# Designing a minibinder against an Fe-S metabolism associated domain

An exposed leucine, flanked on its helix by glutamates, lies at the heart of this site on an Fe-S metabolism associated domain-containing protein. Facing it is a helical minibinder of 82 residues. All structures and outcomes here are computed, not measured in an assay.

Target: MADMPARLAEIVDEFAAAPRDLVLEMLLEYADVIPPLPADAAGHEGMEQVPECQTAFFLRARVTPEGTVETLFDCPPEAPTTRAFAGILAEGLAGASAEEVLAVPDDLYQRMGLAQAISPLRVRGGTAILGRLKRQVREQLD

Starting binder: GDEDDLDEELEAIDALDEDELEEAIFLALLKLKKRLERNDENAEEYREMYDRLKDVLYYNRDDMEIAIRALKEFIRLWFRNQ

Predicted structure:
């Protein structure tokens, strides 16, 4: 039975242990870390929009032949909280196996204590990102 | 002109809903954080504005009047120091 990816678990633990006053600043660190889309993904081919994010946010998860998960995210600069949610996944899931990705709890962002710093609507948007990403991975394993 | 651009930005703030205000404040915090890394002659003003916007998110998130006022103050500061 797989555990969630080790790097993501570290990020979750850091947020969960942080003093309330630091949670927002820690989240800001992730607002600019998602990689730019490669040129062949500029038209969002094979990407899924996440309407729960209330912005033009797109994602794609691909399970490689080696069983690892590659992720792509696209999010406008005007949606920095959504970008930060994606940034946490981009860093935390890097190199992870499909089984490790599917082991990520659906309530990841709640466990991180983000409701202390951002609205429930934004937390629900992040939860939807994770849920749709995991569904894409699950579908590729069937 | 420049004053027309400022007025347009300030007026655009009045059109934001609660969720859009939250994102705009988060974006303002990100911009201020990056500016504070320069440690220039305006750092104290940026720190004070940063702390004010942070307090809005932690303590006044659902008070749109306070949030709009704080964000407009940020816009004026940003315009003045560009």
């Amino acid at each position: 039975m797989a555990d969630m990816p080790a790097r993501l678990a570290e990020i979750v633990d850091e947020f969960a242990a942080a003093p309330r006053d630091l949670v927002l600043e820690m989240l800001l660190e992730y607002a600019d870390v998602i990689p730019p889309l490669p040129a062949d993904a500029a038209g969002h081919e094979g990407m899924e929009q996440v309407p729960e994010c209330q912005t033009a946010f797109f994602l794609r998860a691909r399970v490689t032949p080696e069983g690892t998960v590659e992720t792509l995210f696209d999010c406008p600069p005007e949606a920095p909280t959504t970008r930060a949610f994606a940034g946490i996944l981009a860093e935390g899931l890097a190199g992870a196996s499909a089984e490790e990705v599917l082991a990520v709890p659906d309530d990841l962002y709640q466990r991180m204590g983000l409701a202390q710093a951002i609205s429930p609507l934004r937390v629900r948007g992040g939860t939807a990102i994770l849920g749709r990403l995991k569904r894409q991975v699950r579908e590729q394993l069937d | 002109g420049d004053e027309d651009d400022l007025d347009e930005e300030l007026e655009a703030i009045d059109a934001l809903d609660e969720d859009e205000l939250e994102e705009a404040i988060f974006l303002a915090l990100l911009k201020l954080k990056k500016r504070l890394e320069r440690n220039d002659e305006n750092a104290e003003e940026y720190r004070e504005m940063y702390d004010r916007l942070k307090d809005v998110l932690y303590y006044n998130r659902d008070d749109m009047e306070i949030a709009i006022r704080a964000l407009k103050e940020f816009i004026r500061l940003w315009f003045r120091n560009q």

Mutated positions always belong to the binder, and the residues they touch belong to the target. Each candidate is built from the current lead, initially the starting binder, and compared with it.

## 1. Positions 22, 23 and 30

Do glutamate 22 to glutamine, glutamate 23 to aspartate and leucine 30 to glutamate make a better binder? Glu22 hydrogen-bonds to Ser119, Glu23 hydrogen-bonds to Thr81, and Leu30 rests on Leu28 and Ala31.

No, the two are predicted to be on par, so the lead stays. Gln22 only grazes Ser119, while Asp23 keeps a Thr81 bond and pairs with Arg122. Glu30 pairs with Arg83 but nears the like-charged Asp32. Gains and losses may cancel.

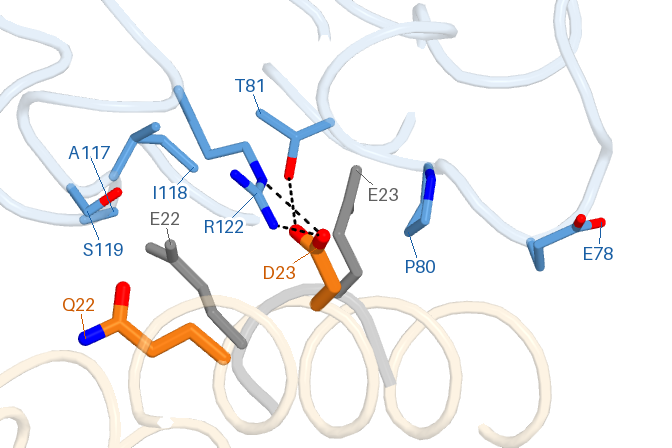
Glutamate 23 to aspartate and glutamate 22 to glutamine near Thr81, Ser119 and Arg122, with old side chains grey, new ones orange and target residues blue. Each close-up shows one of several predicted models, with close polar atoms joined by dashes; the discussion ignores those that don't recur across predictions.

## 2. Positions 23, 50 and 54

Do glutamate 23 to methionine, tyrosine 50 to phenylalanine and lysine 54 to tyrosine give a gain of binding? Glu23 bonds to Thr81, Tyr50 touches Leu28, and Lys54 forms a salt bridge with Glu25.

No, predicted binding falls sharply, and no reliable pose emerges. Removing polar links on both binder helices may be responsible.

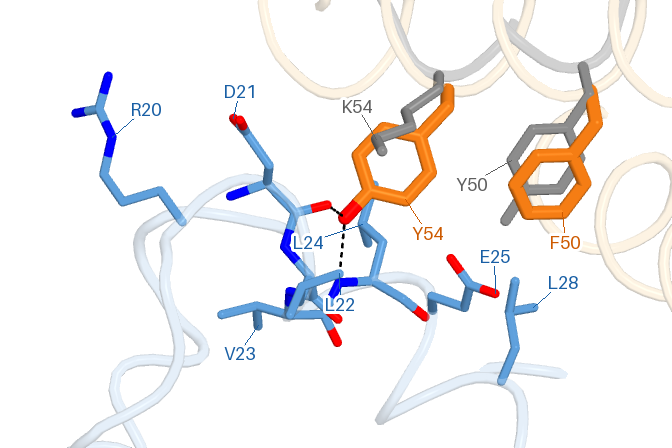
Lysine 54 to tyrosine and tyrosine 50 to phenylalanine near Asp21, Glu25 and Leu28.

## 3. Positions 20, 22 and 58

Do glutamate 20 to tryptophan, glutamate 22 to valine and tyrosine 58 to arginine favour binding or disfavour it? Glu20 brushes Arg122, Glu22 bonds to Ser119, and Tyr58 lies against Arg20, Asp21, Leu24 and Ala117.

Neither, the prediction suggests. Trp20 reaches Gln54, Val22 loses contact, and Arg58 pairs with Asp21 while approaching the positive Arg20. The Ser119 bonds from position 22 seem dispensable here.

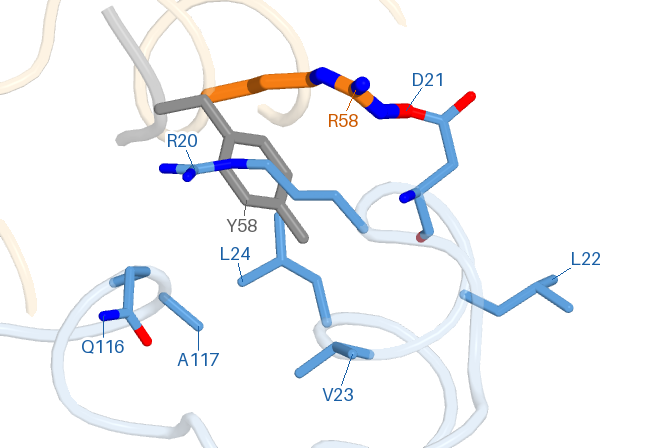
Tyrosine 58 to arginine near Arg20, Asp21 and Leu24.

## 4. Position 23

Does glutamate 23 to isoleucine improve on the current lead? Glu23 nestles among Ala79, Thr81 and Arg122, hydrogen-bonding to the side chain and backbone of Thr81.

No, it is predicted to be a poorer binder. Ile23 touches Pro80 and Arg122, but its hydrocarbon side chain cannot accept hydrogen bonds. As the only mutation, it suggests that this spot needs a polar partner.

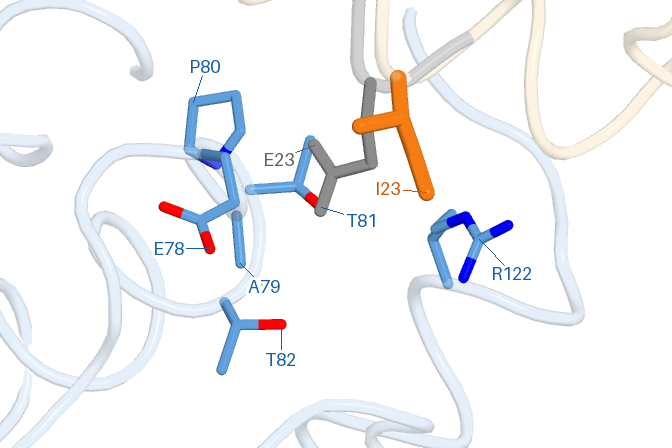
Glutamate 23 to isoleucine near Pro80, Thr81 and Arg122.

## 5. Positions 20, 23 and 50

Is binding gained with glutamate 20 to leucine, glutamate 23 to alanine and tyrosine 50 to phenylalanine? The originals respectively graze Arg122, bond to Thr81 and touch Leu28.

No, predicted binding drops. Leu20 has no steady partner, Ala23 scarcely reaches Pro80 and Arg122, and Phe50 meets Glu25 and Leu28. The missing Thr81 bonds are again a plausible cause.

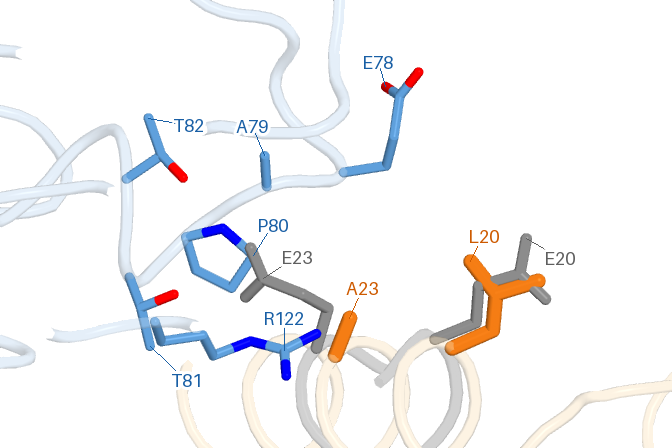
Glutamate 23 to alanine and glutamate 20 to leucine near Pro80, Thr81 and Arg122.

## 6. Positions 23, 27 and 61

Do glutamate 23 to leucine, leucine 27 to arginine and arginine 61 to tyrosine help or hinder binding? Glu23 holds Thr81, Leu27 rests on Pro80, and Arg61 bonds to the Ala117 backbone.

They are predicted to hinder it greatly, leaving no dependable pose. Separate anchors change together, so none can be singled out.

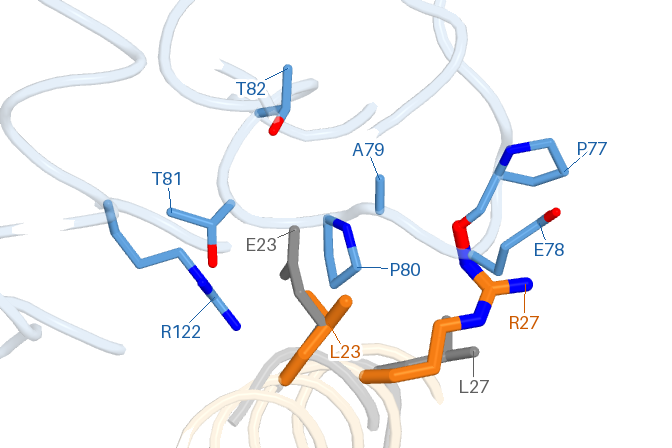
Glutamate 23 to leucine and leucine 27 to arginine near Pro80, Thr81 and Arg122.

## 7. Position 19

Does aspartate 19 to glutamine make a better binder? Asp19 touches Leu121, and its backbone hydrogen-bonds to Arg122.

No, the prediction puts it level with the lead. Gln19 keeps both contacts and adds a bond to Ser119. A surface hydrogen bond may gain little because it replaces one to water.

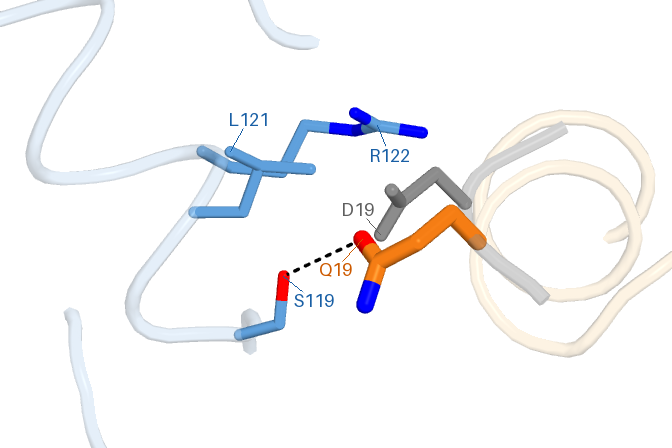
Aspartate 19 to glutamine near Ser119, Leu121 and Arg122.

## 8. Positions 29, 57 and 61

Do leucine 29 to tryptophan, leucine 57 to tyrosine and arginine 61 to methionine yield a gain of binding? Both leucines touch Leu24, Leu29 also meets Leu28, and Arg61 bonds to the Ala117 backbone.

No, a large loss is predicted. Trp29 keeps the same partners, Tyr57 adds Ile118 and a bond to the Ala117 backbone, and Met61 loses contact. Tryptophan's bulk or the missing arginine could be responsible, but neither is tested alone.

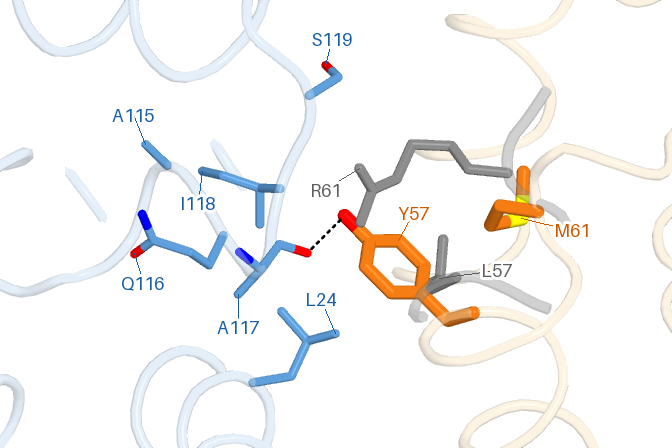
Leucine 57 to tyrosine and arginine 61 to methionine near Leu24, Ala117 and Ile118.

## 9. Position 27

Does leucine 27 to tyrosine favour binding or disfavour it? Leu27 rests on Pro80.

Neither, in the prediction. Tyr27 keeps Pro80 and extends over Pro77 and Glu78. Covering more of this loop apparently adds little.

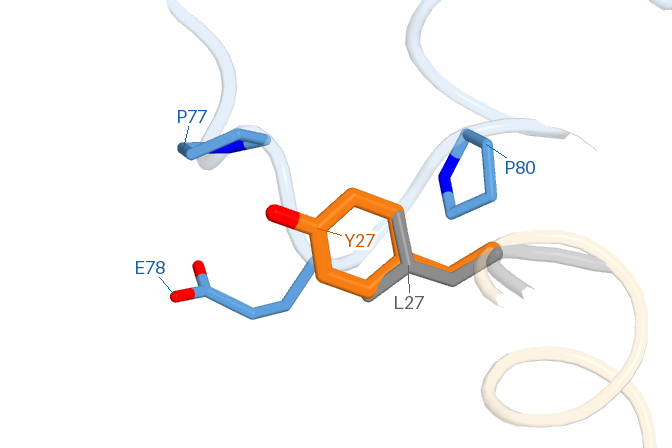
Leucine 27 to tyrosine near Pro77, Glu78 and Pro80.

## 10. Position 34

Does lysine 34 to arginine outdo the current lead? Lys34 forms a salt bridge with Asp32.

No, they are expected to bind about equally. Arg34 makes the same bridge, so either positive side chain seems to serve. Binder Phe26 also trades Leu27, Leu28 and Pro80 on the target for Ile118, with no clear net effect.

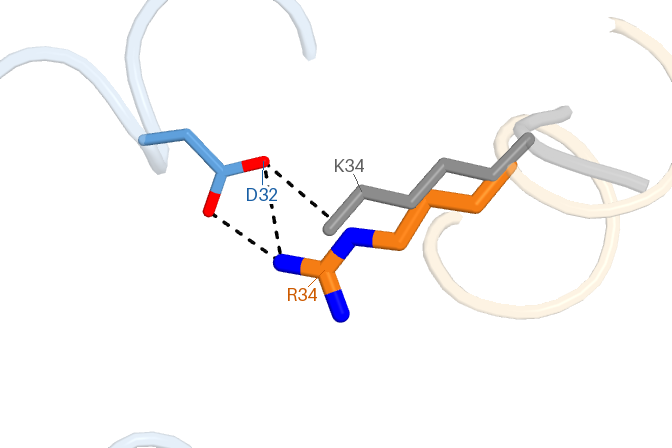
Lysine 34 to arginine beside Asp32.

## 11. Positions 22, 23 and 61

Is binding gained with glutamate 22 to leucine, glutamate 23 to lysine and arginine 61 to threonine? The originals hydrogen-bond to Ser119, Thr81 and Ala117, respectively.

No, modelled binding falls steeply, and the binder's placement is uncertain. Lysine cannot accept Thr81's hydrogen bonds and may repel Arg122, while threonine is probably too short to replace Arg61.

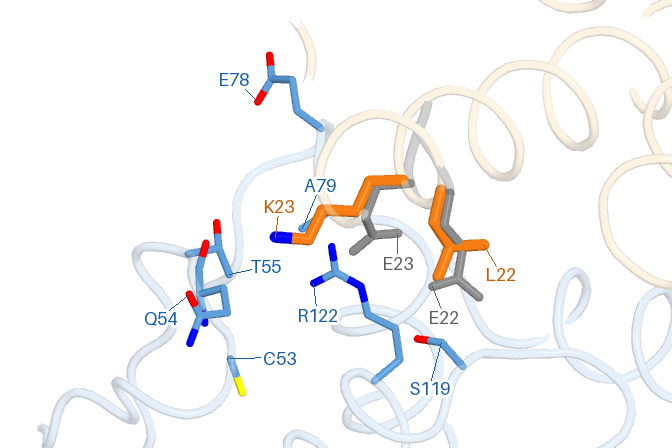
Glutamate 23 to lysine and glutamate 22 to leucine, laid onto the earlier design's pose near Ser119 and Arg122.

## 12. Positions 22, 23 and 57

Do glutamate 22 to glutamine, glutamate 23 to isoleucine and leucine 57 to valine help or hinder binding? The glutamates bond to Ser119 and Thr81, and Leu57 touches Leu24.

The prediction is that they hinder it severely, with no trustworthy pose. Ile23 alone costs less, so the other mutations probably add to the damage, perhaps through poorer coverage of Leu24.

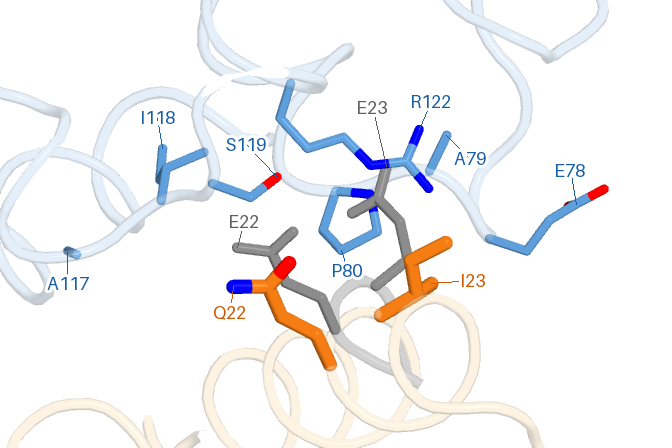
Glutamate 23 to isoleucine and glutamate 22 to glutamine near Pro80, Ser119 and Arg122.

## 13. Positions 22, 23 and 33

Do glutamate 22 to aspartate, glutamate 23 to alanine and lysine 33 to arginine make a better binder? The glutamates hold Ser119 and Thr81, while Lys33 touches Leu28 and pairs with Glu29.

No, it is predicted to be far poorer. Asp22 and Ala23 make almost no contact, and Arg33 bonds to the Glu25 backbone while touching Leu28 and Glu29. Shortening both glutamates likely loosens this end of the interface.

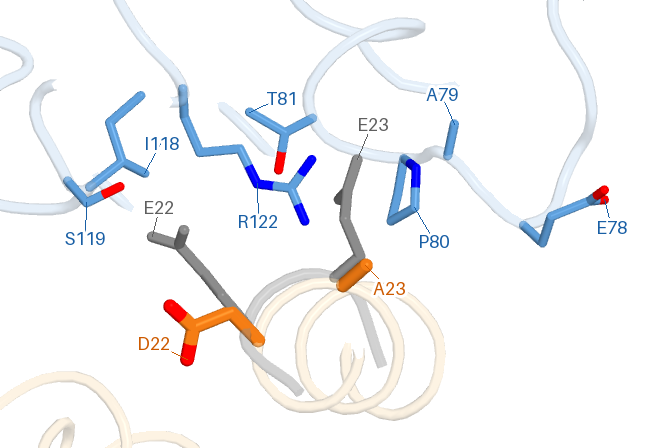
Glutamate 23 to alanine and glutamate 22 to aspartate near Thr81, Ser119 and Arg122.

## 14. Positions 22, 23 and 33

Do glutamate 22 to aspartate, glutamate 23 to threonine and lysine 33 to glutamine give a gain of binding? The originals engage Ser119, Thr81 and Glu29, respectively.

No, the computed loss is large, and no convincing pose appears. Threonine is polar but may fall short of Thr81, and Gln33 lacks the charge for a salt bridge.

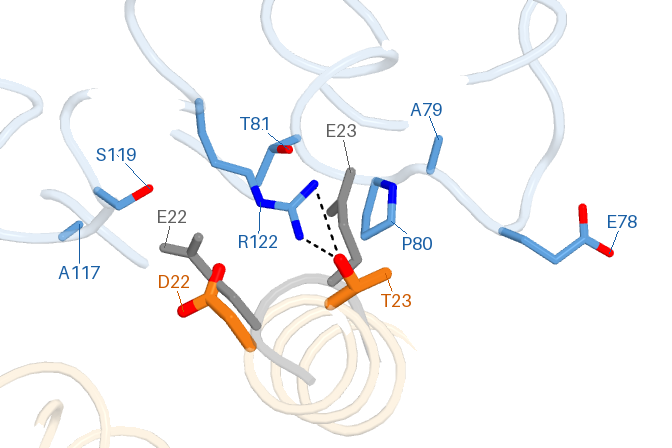
Glutamate 23 to threonine and glutamate 22 to aspartate near Thr81, Ser119 and Arg122.

## 15. Position 58

Does tyrosine 58 to leucine favour binding or disfavour it? Tyr58 lies against Arg20, Asp21, Leu24 and Ala117, and bonds to the backbone of Arg20 and Leu24.

It is predicted to favour binding, and this candidate becomes the current lead. Leu58 keeps its own backbone bond to Arg20 and still touches Arg20, Asp21 and Leu24. Contacts are only lost, so they do not explain the gain, though a compact nonpolar side chain may fit more easily.

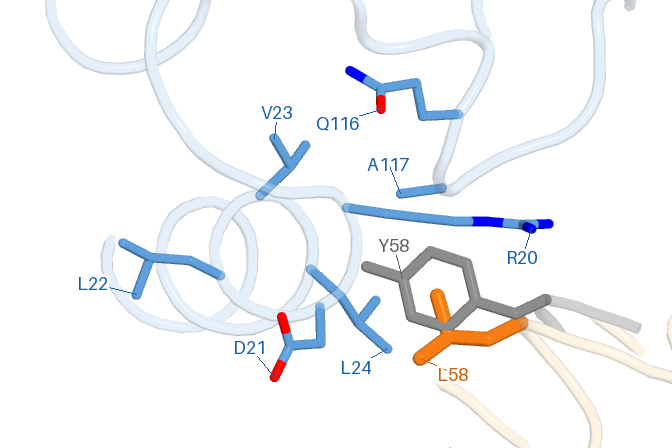
Tyrosine 58 to leucine near Arg20, Asp21, Leu24 and Ala117.

## 16. Positions 23, 30 and 66

Do glutamate 23 to glutamine, leucine 30 to tyrosine and isoleucine 66 to lysine improve on the current lead? Glu23 bonds to Thr81, Leu30 touches Leu28 and Ala31, and Ile66 has no steady partner.

Yes, this is predicted to be the better binder, and all three mutations join Leu58 in the lead. Gln23 preserves a Thr81 bond. Tyr30 reaches Ala31 and Pro80 and hydrogen-bonds to Asp32, while Lys66 makes no lasting contact. Tyrosine's ring and hydroxyl plausibly suit this mixed surface, but the credit cannot be divided.

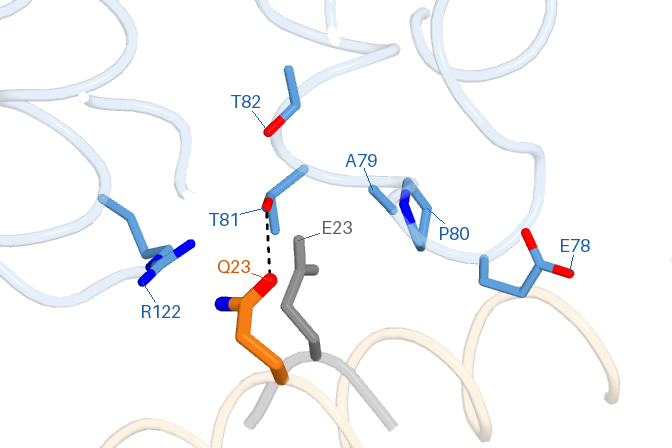
Glutamate 23 to glutamine near Thr81 and Arg122.

## 17. Positions 22, 26 and 57

Is binding gained with glutamate 22 to valine, phenylalanine 26 to lysine and leucine 57 to glutamate? Glu22 bonds to Ser119, Leu57 touches Leu24, and Phe26 sits among Leu24, Leu27, Leu28, Pro80, Thr81 and Ile118.

No, predicted binding collapses, with no settled pose. Val22 is tolerated in candidate 3, so placing charges against the nonpolar centre is the likelier cause.

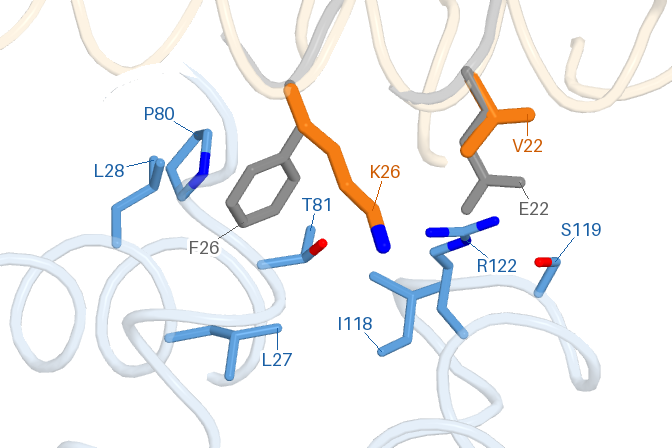
Phenylalanine 26 to lysine and glutamate 22 to valine, laid onto the earlier design's pose near Leu27, Leu28, Pro80 and Ser119.

## 18. Positions 33, 34 and 57

Do lysine 33 to arginine, lysine 34 to histidine and leucine 57 to tyrosine help or hinder binding? Both lysines now pair with Asp32, Lys33 also touches Leu28 and Glu29, and Leu57 meets Leu24.

They are predicted to help, and all three enter the lead. Arg33 bridges Glu25 and Glu29, His34 hydrogen-bonds to Asp32, and Tyr57 keeps Leu24 while bonding to the Ala117 backbone. Positive charge may now be better spread over the acidic patch. Arg33 and Tyr57 also occur in candidates 13 and 8, respectively, so their value may depend on the accompanying mutations.

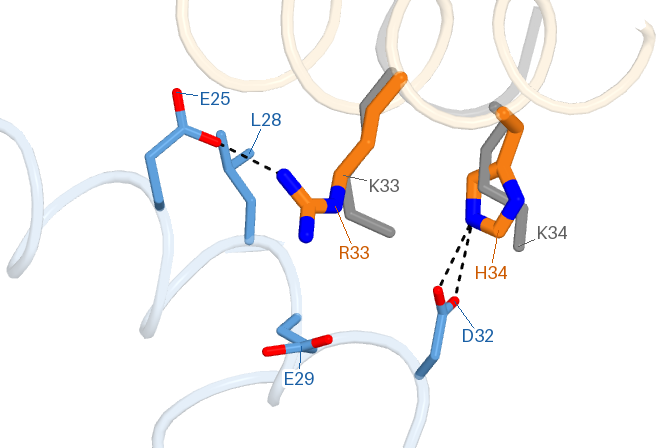
Lysine 33 to arginine and lysine 34 to histidine near Glu25, Glu29 and Asp32.

## 19. Positions 22, 23 and 58

Do glutamate 22 to aspartate, glutamine 23 to leucine and leucine 58 to phenylalanine make a better binder? Glu22 bonds to Ser119, Gln23 bonds to Thr81, and Leu58 touches Arg20, Asp21 and Leu24.

No, it is predicted to be poorer, so the lead stays. Asp22 loses contact and Leu23 keeps only Arg122. Phe58 adds Ala117, while binder Tyr57 leaves Leu24. Lost hydrogen bonds and crowding by the ring could both contribute.

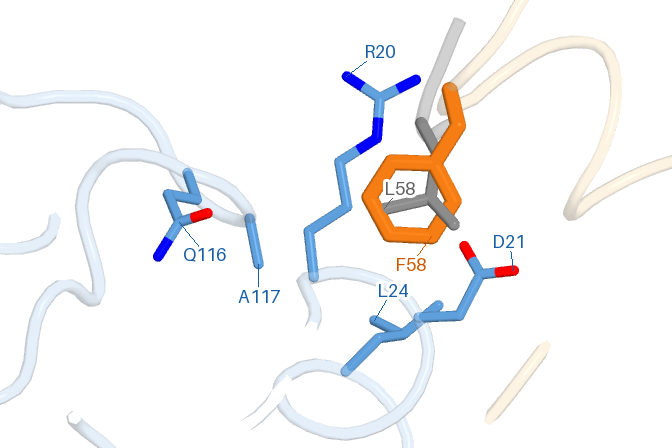
Leucine 58 to phenylalanine near Arg20, Leu24 and Ala117.

## What this target wants

The best design is candidate 18, which carries Gln23, Tyr30, Arg33, His34, Tyr57, Leu58 and Lys66. It is predicted to bind far better than the starting binder, with a confidently modelled interface.

Final binder: GDEDDLDEELEAIDALDEDELEQAIFLALYKLRHRLERNDENAEEYREMYDRLKDVYLYNRDDMEKAIRALKEFIRLWFRNQ

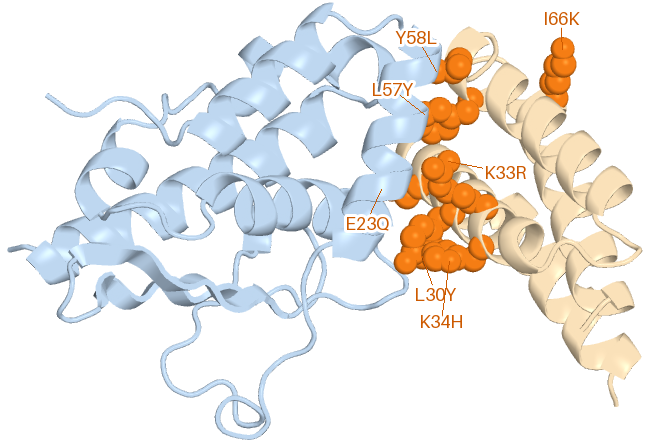
The whole final complex, with the target pale blue, the binder pale orange and side chains that differ from the start as orange spheres.

The predictions favour a nonpolar centre with well-placed polar partners around it. Binder Phe26 and Leu29 cover the target's leucine patch, and binder Leu27 rests on Pro80. Position 23 needs an acceptor that reaches the target's Thr81, such as glutamine, glutamate or aspartate. At position 58, leucine is favoured over tyrosine, the only gain traced to a single mutation.

The target's acidic Glu25, Glu29 and Asp32 suit positive or hydrogen-bonding partners, supplied by binder Arg33, Lys54, Tyr30 and His34. Binder Tyr57 and Arg61 hold the target's Ala117 backbone. Positions 19, 27 and 34 tolerate some variation.

The predictions argue against nonpolar residues, lysine or threonine at position 23. On evidence from combined mutations only, they also discourage charges at positions 26 and 57, aspartate at 22 and replacing binder Arg61.